# Mutating an antibody against human C2CD3

The target was a sequence from human C2 domain-containing protein 3 (C2CD3): SSGLLDVGLRYRRSPRTAEGVLAARTVSISVQIIRACGLQAAAKALAEREPALQFSATVGVNASVTTHLSFLPQGEQRRTHPVACSFCPEFSHHVEFTCNLVTQHCSGEACFLAELLEFAEVIFAVYHENTKSASDIISIESCKEYLLGVVKVPTKELLIKRSGITGWY

The starting binder was an antibody Fv: VH: QVQLVQPGAEVKKPGTSVKLSCKASGYTFTDYYMHWVRQAPGQGLEWIGEINPRGGYTNYNQKFKGRATLTVDKSTSTAYMELSSLRSEDTAVYYCARVPYGFYTFGAFDIWGQGTLLTVSS VL: DIVMTQSPDSLAMSLGERVTLNCKASQSVSSYVSWYQQKPGQSPKLLIYGASNRATGVPDRFSGSGSATDFTLTISSVQAEDVADYHCQQYNNWPYTFGQGTKLEIK

Structure prediction before any mutation:
């Protein structure tokens, strides 16, 4: 079985302020990545899957978490700093995405953000970051992380809950 | 084993529509985005759009504005691409392709169907 | 749209030679570049993702490098089975776009 990730999602828009905020046509979608737990099974699976890594599943993982909103492009992904040697890392990480209330898909069609949130997800990917250094210049920018798990949180509840969505996933 | 199976060929007249299928097997269909890419004879690859099978979210290349429609049938693990108002320049091989999750992989196509050759001629 | 420009358009190499294929983006795409091999009559096959990571099952002779706008695919010792078209692709932003391709042949 996989571990769990403790996250929070919310967004804020008018009328929390004067009518001018509605005219601003933007909102912030806040994502909190609080902590993870139960990564022992994922660490064991990684050690079996990647024996050349010489990873020890008994000391913990160097965990980091990426965040992607499904209606934003790949370049908008965010990542936490890694938390070393833990099966229950505390990230206490906060990221904000600024979005327009009326936005355009790649097709050029305008739509309200609420329509996107109805079908969208926040995708969290948990990685182990390998601390071994690269041996040559070609690998300087190489990916040194290994996927431990993926968590997908539907965003449609943000349309209803002003205080947002929080909990373990 | 992971695979995407597509019919080999379709022939259509200009002005009509086509609905191409892509049957997935060997993995959890709703855990991966499906993309569609086409390749005209002797030419390069062109991205059409993407669909998240879990919730039905779609995103399209503006070039196909209003003509392409992506759908899925979760019960049969099948993705569909419908292209309307066909023109002769829509003649191409149409591929479905899967995207793995990951910081560096989300947008890279790790598994491709064999492609469906669509011929549009009058 | 981000334009991906590959060079050369084609080349012919002797077996065992080192091959370098280039791909230039019209604006920064960070490291979100993939490379595909496409043999005649076949669908593309992923070789490299994230500019420098080999996909599962891809031989060690294939390597990728680069960031921002300039990317390379290197084949350290060309084999007969490497005859194909090679495409780069950016996935930093929509629409995803591909280079026009480089055709590799053996002399």
């Amino acid at each position: 079985s996989s571990g769990l990730l403790d996250v929070g999602l919310r967004y804020r828009r008018s009328p929390r302020t004067a009518e001018g905020v509605l005219a601003a046509r933007t909102v912030s979608i806040s994502v909190q990545i609080i902590r993870a737990c139960g990564l022992q099974a994922a660490a064991k699976a990684l050690a079996e899957r990647e024996p050349a890594l010489q990873f020890s599943a008994t000391v913990g993982v160097n965990a980091s978490v990426t965040t992607h909103l499904s209606f934003l492009p790949q370049g908008e992904q965010r990542r936490t700093h890694p938390v070393a040697c833990s099966f229950c890392p505390e990230f206490s990480h906060h990221v904000e995405f600024t979005c327009n209330l009326v936005t355009q898909h790649c097709s050029g069609e305008a739509c309200f953000l609420a329509e996107l949130l109805e079908f969208a997800e926040v995708i969290f990917a948990v990685y182990h970051e390998n601390t071994k250094s690269a041996s040559d210049i070609i690998s300087i920018e190489s990916c040194k992380e290994y996927l431990l798990g993926v968590v997908k949180v539907p965003t449609k509840e943000l349309l209803i809950k002003r205080s947002g969505i929080t909990g373990w996933y | 084993q992971v695979q995407l199976v597509q019919p080999g060929a379709e022939v259509k007249k200009p002005g009509t529509s086509v609905k191409l299928s892509c049957k997935a097997s060997g993995y959890t269909f709703t855990d991966y985005y499906m993309h569609w890419v086409r390749q005209a004879p002797g030419q390069g690859l062109e991205w059409i759009g993407e669909i998240n099978p879990r919730g039905g979210y779609t995103n399209y290349n503006q070039k196909f504005k209003g003509r392409a429609t992506l759908t899925v049938d979760k019960s049969t693990s099948t993705a569909y691409m419908e292209l309307s108002s066909l023109r002769s320049e829509d003649t191409a091989v149409y591929y479905c392709a899967r995207v793995p999750y990951g910081f560096y992989t989300f947008g890279a196509f790790d598994i491709w169907g064999q492609g469906t050759l669509l011929t549009v001629s009058s | 749209d981000i334009v991906m420009t590959q060079s050369p358009d084609s080349l012919a190499m002797s077996l065992g030679e080192r091959v370098t294929l280039n791909c230039k983006a019209s604006q920064s795409v960070s490291s979100y570049v993939s490379w595909y091999q496409q043999k005649p009559g076949q669908s593309p096959k992923l070789l490299i993702y994230g500019a420098s990571n080999r996909a599962t099952g891809v031989p060690d002779r294939f390597s990728g490098s680069g960031s921002a706008t300039d990317f390379t695919l290197t084949i350290s010792s060309v084999q007969a089975e490497d005859v194909a078209d090679y495409h780069c692709q950016q996935y930093n932003n929509w629409p995803y776009t591909f280079g026009q391709g480089t055709k590799l042949e053996i002399k």

Residues are numbered sequentially along each chain, with the antibody's marked heavy or light. Every structure and binding effect here was computed, not measured.

The site spanned several target strands and the neighboring stretch from Ser70 to Arg79. CDR-H3 covered the strands: heavy Tyr101 lay against target Ile123, Val150 and Lys152, and heavy Phe103 against target Thr66, Gln77, Arg79 and Tyr127. Light Trp94 rested on a nonpolar patch formed by target Phe71, Leu72, Pro73 and Cys106. Each mutant was made from the best design so far, called the parent.

## Heavy R54S + K65Q + F106W

Heavy R54S + K65Q + F106W was predicted to be tolerated, without gain, so the parent stayed. In CDR-H2, heavy Arg54 had formed a salt bridge with target Glu121 while sitting near the positive Lys152. Serine removed both the attraction and the repulsion, and hydrogen-bonded to Glu121. Heavy Trp106 added a hydrogen bond to target His68, and heavy Gln65, in the framework, settled against target Ser107.

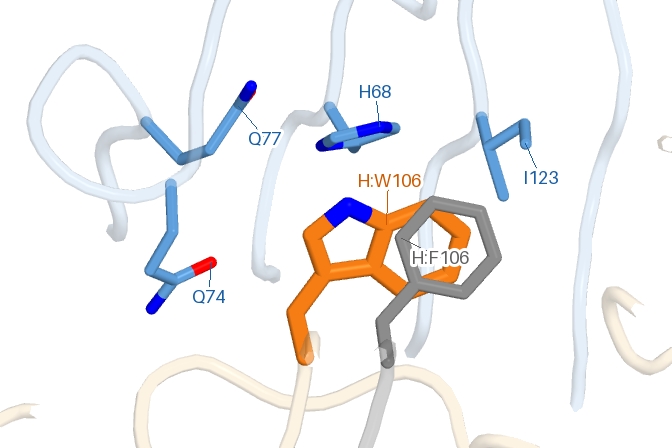
Heavy F106W near target His68, Gln74, Gln77 and Ile123, with the old side chain gray, the new one orange and target residues blue. In every panel, a dashed line is a polar contact in that particular model; the text counts only contacts that most of the models share.

## Heavy R54S + light G50K

Predicted affinity was lower with heavy R54S + light G50K. Light Gly50, in CDR-L2, had made no consistent contact, and lysine added bulk and charge there. The mutant could not be placed reliably on the target, leaving the cause unclear.

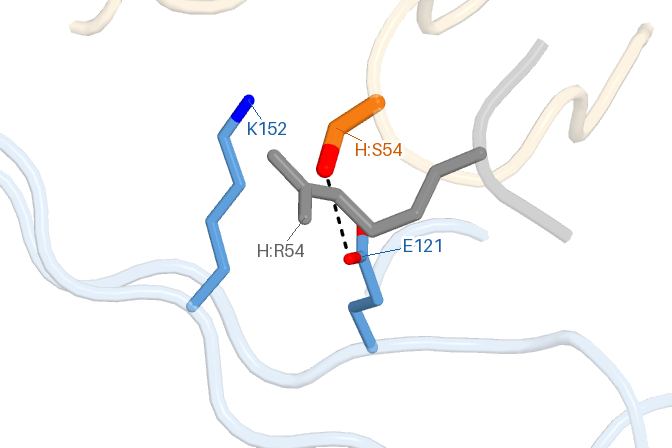
Heavy R54S beside target Glu121 and Lys152.

## Heavy F103H + T105L

With heavy F103H + T105L, both in CDR-H3, the modelled interface improved greatly. Heavy His103 kept phenylalanine's packing against target Thr66, Gln77 and Tyr127 and added hydrogen bonds to Gln77 and Arg79. A ring with polar atoms plausibly suited this polar surface, although heavy Leu105, which made no lasting contact, may have helped shape the loop. Target Glu121 also changed partners, from heavy Arg54 to heavy Tyr101. This mutant became the parent.

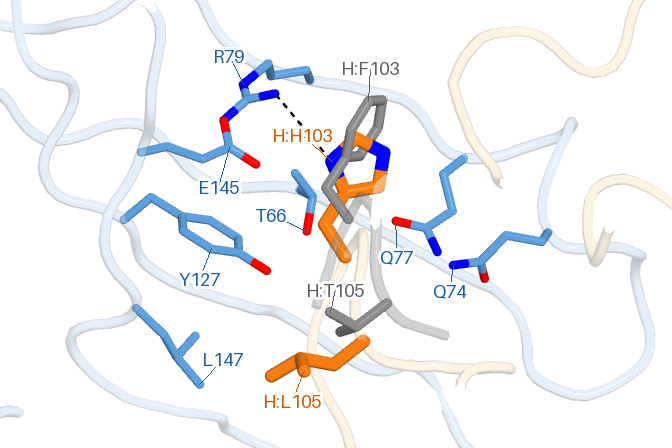
Heavy F103H + T105L with target Thr66, Gln77, Arg79, Tyr127 and Glu145.

## Heavy E50Y + R54S + H103Y

Heavy E50Y + R54S + H103Y was inferior by the score and was dropped. Heavy Tyr50, in CDR-H2, reached the backbone of target Ser70, and heavy Ser54 bonded to target Glu121. Heavy Tyr103 gained a backbone hydrogen bond to target Glu145 but lacked histidine's side-chain bonds to Gln77 and Arg79, while heavy Tyr101 let go of Glu121. The losses may have outweighed the gains in this combination.

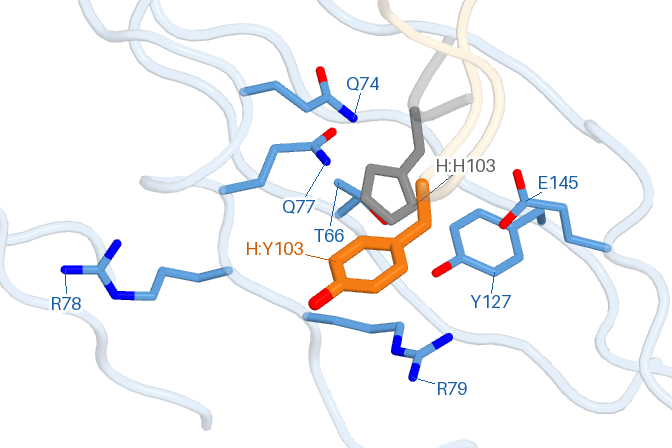
Heavy H103Y among target Thr66, Gln77, Arg79, Tyr127 and Glu145.

## Heavy Y101Q + H103N + F106L + light W94M

Heavy Y101Q + H103N + F106L + light W94M was predicted to be severely damaging, and no dependable complex emerged. Each mutation removed a ring that had lain against the target, including heavy Phe106 on target His68 and Ile123. Smaller or more flexible side chains probably could not replace those flat surfaces, though no single loss could be blamed.

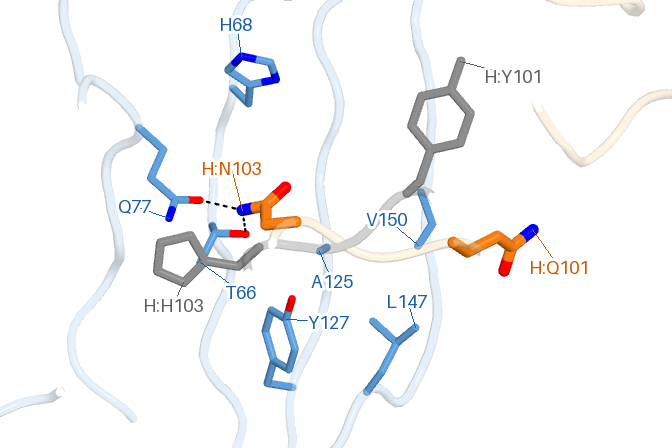
Heavy Y101Q + H103N near target Thr66, His68, Gln77, Tyr127 and Val150.

## Heavy Y101W + H103V + light P95L

For heavy Y101W + H103V + light P95L, predicted affinity was far lower, and the binding geometry was uncertain. Valine could not make the side-chain hydrogen bonds of heavy His103, and tryptophan lacked the hydroxyl of heavy Tyr101. Light Pro95 had touched target Cys106 and may have held CDR-L3 in shape. Any of these changes could have mattered.

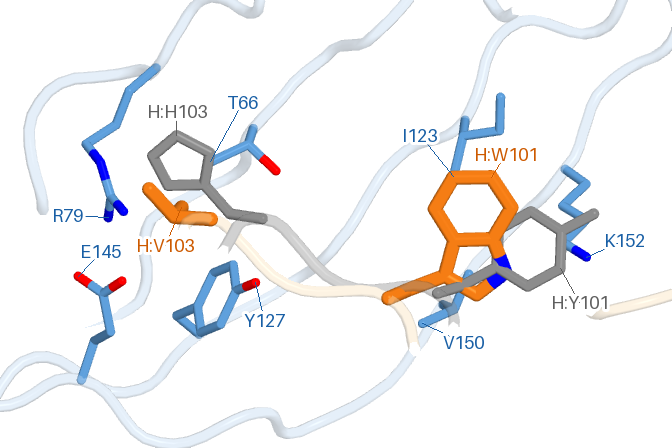
Heavy Y101W + H103V with target Thr66, Arg79, Ile123, Val150 and Lys152.

## Heavy E50M + R54S

After heavy E50M + R54S, the modelled interface deteriorated sharply, and the parent again stood. Heavy Met50, like the glutamate before it, had no stable target partner, while heavy Ser54 engaged target Glu121 and Lys152. Heavy Tyr101 lost its hold on Glu121, and heavy His103 its bond to target Arg79. Those indirect losses may have contributed, but hardly explained so large a fall.

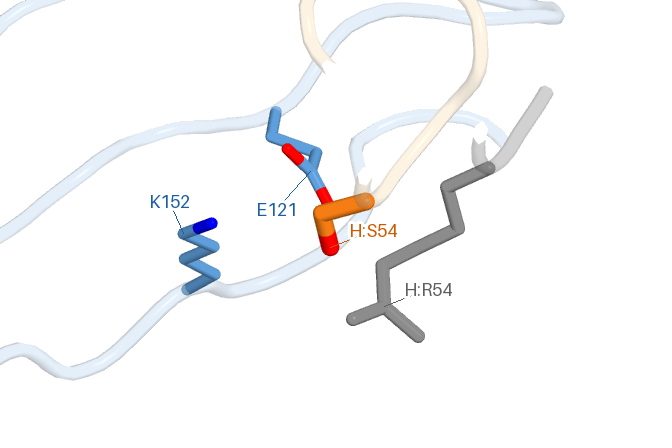
Heavy R54S next to target Glu121 and Lys152.

## Heavy E50Q + R54S + H103Y + light Y96R

Heavy E50Q + R54S + H103Y + light Y96R was superior by the score and became the parent. The antibody shifted on the target. Heavy Tyr103 lay against target Thr66, Gln77 and Arg79, with a new backbone bond to Glu145, and heavy Tyr33 took over target Glu121 from heavy Tyr101. Heavy Ser54 removed a positive charge beside target Lys152, although that lysine lost its salt bridge with heavy Asp31.

Only heavy Gln50 and light Arg96 distinguished this mutant from the earlier heavy E50Y + R54S + H103Y. The glutamine had no steady partner and the arginine only grazed target Gln74, so their effect was probably indirect.

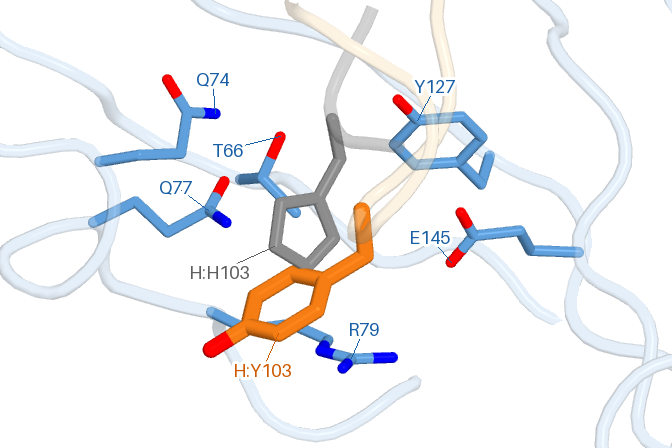
Heavy H103Y with target Thr66, Gln74, Gln77, Arg79, Tyr127 and Glu145.

## Heavy K65Q + Y104R + light N92Y

Predicted affinity was higher with heavy K65Q + Y104R + light N92Y, and all three were carried forward. Heavy Tyr104 had lacked a regular partner in the parent. As the antibody shifted again, arginine there formed a salt bridge with target Glu129 and a backbone bond to Glu145, a plausible match for this acidic corner.

Light Tyr92 gave up asparagine's side-chain hydrogen bonds to lie against target Gly75, also bonding to it backbone to backbone. Heavy Gln65 met target Ser107. The credit could not be divided among the mutations.

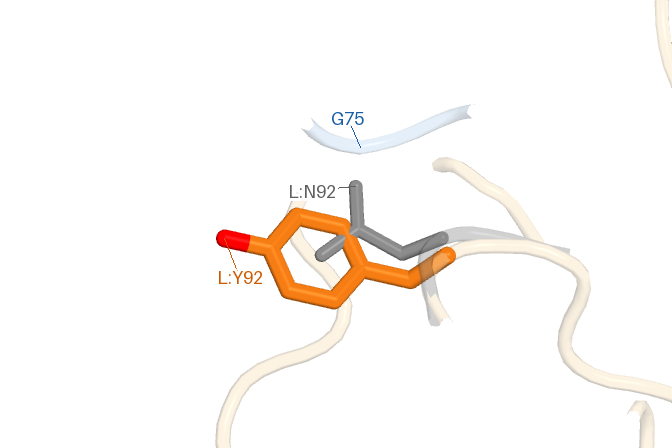
Light N92Y beside target Gly75, with the old binder laid onto the new pose.

## Heavy Q50R + N59K + light R96Y

Heavy Q50R + N59K + light R96Y was far inferior by the score and yielded no trustworthy bound structure. None of the replaced residues had more than brushed the target. Two long, positive side chains in CDR-H2 may have crowded or repelled each other.

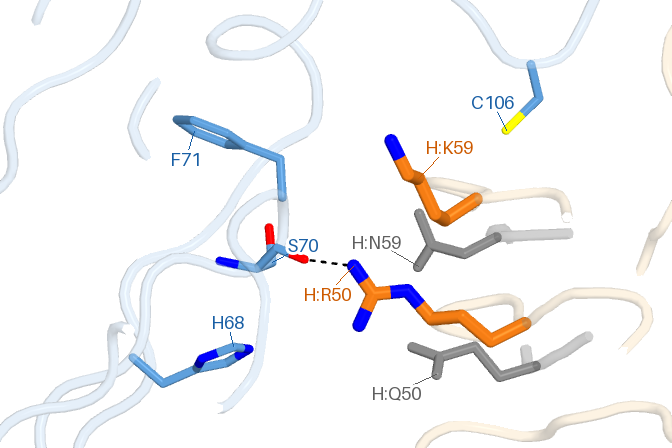
Heavy Q50R + N59K near target His68, Ser70, Phe71 and Cys106.

## Heavy N59K + light N53H + light R96Y

Heavy N59K + light N53H + light R96Y left predicted affinity about unchanged, and the parent was kept. Light Tyr96 hydrogen-bonded to target Gln74 and light His53 touched target Cys143, but heavy Lys59 found no partner and heavy Tyr103 lost a bond to target Arg79. Because two mutations were shared with the previous mutant, heavy Q50R became the likeliest cause of that decline, alone or together with heavy Lys59.

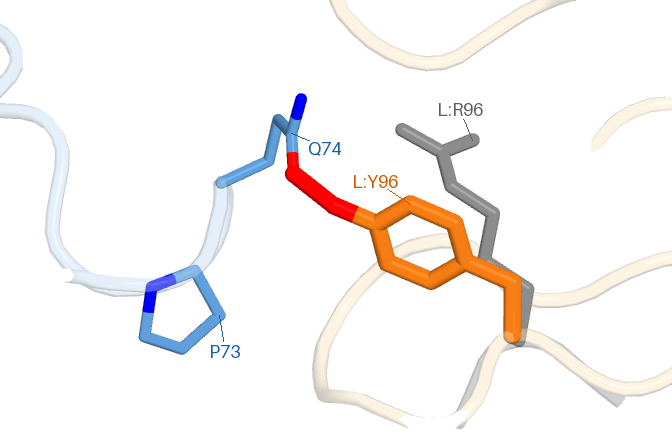
Light R96Y beside target Pro73 and Gln74.

## Light R54L

Light R54L was predicted to be tolerated but offered no advantage, and it was not retained. This CDR-L2 position lay at the rim, where arginine had skimmed target Ile140 and leucine skimmed target Lys144. Heavy Tyr103 again lost its bond to target Arg79, suggesting that this bond was dispensable.

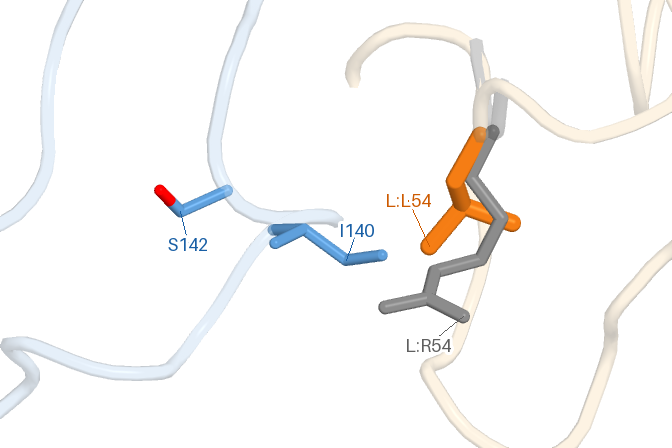
Light R54L near target Ile140 and Ser142.

## Heavy N59K + light Y92N + light R96Y

With heavy N59K + light Y92N + light R96Y, the modelled interface held level, and the parent remained. Light Asn92 lost the ring's packing on target Gly75 but preserved the backbone bond. Light Tyr96 again bonded to target Gln74, perhaps compensating, and heavy Lys59 stayed unengaged. Both light positions had returned to their starting residues, which suggested that the earlier gains rested mainly on the heavy chain.

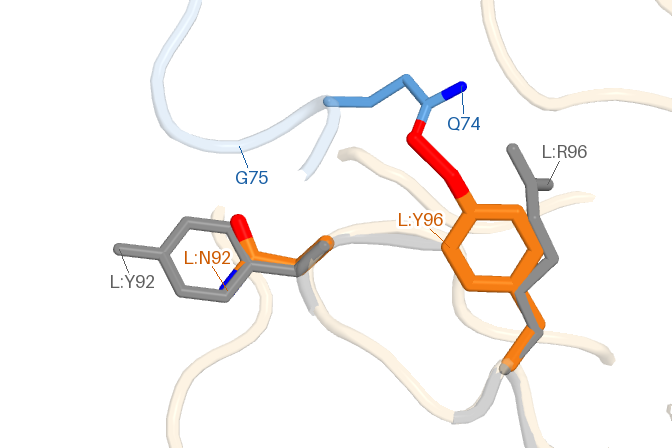
Light Y92N + R96Y with target Gln74 and Gly75.

## Heavy G102Y

Heavy G102Y, on its own, was predicted to be highly damaging. This CDR-H3 glycine had sat just within reach of target Thr66, Gln77, Ala125, Glu145 and Leu147. The mutant had no convincing placement, but tyrosine probably either lacked room or disfavored a backbone turn that glycine allowed. The mutation was discarded.

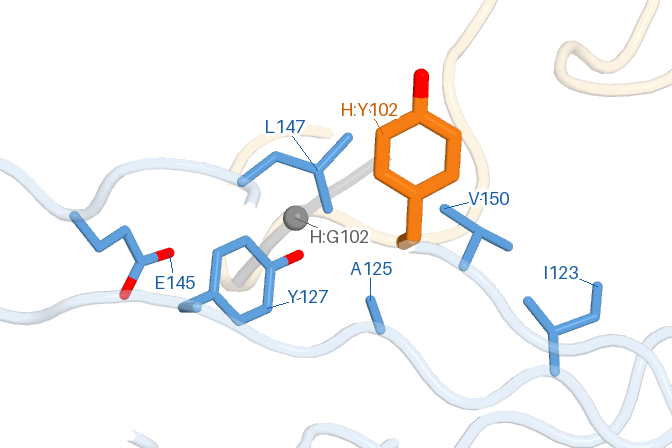
Heavy G102Y among target Ile123, Ala125, Tyr127, Glu145, Leu147 and Val150.

## The final design

The best design carried heavy E50Q + R54S + K65Q + F103Y + Y104R + T105L and light N92Y + Y96R. Its predicted affinity was far higher than the starting antibody's, and its interface was modelled with confidence.

Its sequence was: VH: QVQLVQPGAEVKKPGTSVKLSCKASGYTFTDYYMHWVRQAPGQGLEWIGQINPSGGYTNYNQKFQGRATLTVDKSTSTAYMELSSLRSEDTAVYYCARVPYGYRLFGAFDIWGQGTLLTVSS VL: DIVMTQSPDSLAMSLGERVTLNCKASQSVSSYVSWYQQKPGQSPKLLIYGASNRATGVPDRFSGSGSATDFTLTISSVQAEDVADYHCQQYYNWPRTFGQGTKLEIK

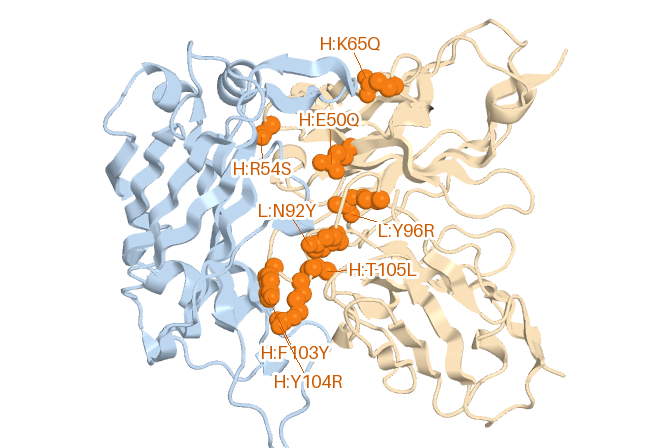
The final complex, with the target pale blue, the binder pale orange and side chains that differ from the start as orange spheres.

## What this target wants from a binder

The predictions favored an aromatic core: heavy Tyr101 on target Ile123, Val150 and Lys152, heavy Phe106 on target His68 and Gln74, and heavy Tyr57 and light Trp94 around target Phe71. At heavy 103 they favored a ring able to hydrogen-bond near target Gln77 and Arg79, either histidine or tyrosine depending on the accompanying mutations. Beside it, the preferred loop kept heavy Gly102 and offered a positive heavy Arg104 to target Glu129, while its backbone bonded to target Glu145.

Light 53, 54, 92 and 96 appeared more forgiving, whereas serine at heavy 54 accompanied a gain in only one combination. The predictions argued against bulk at heavy 102 and against replacing several core rings at once. Tyrosine, methionine and arginine at heavy 50 also looked risky beside glutamate or glutamine, though none was tested alone.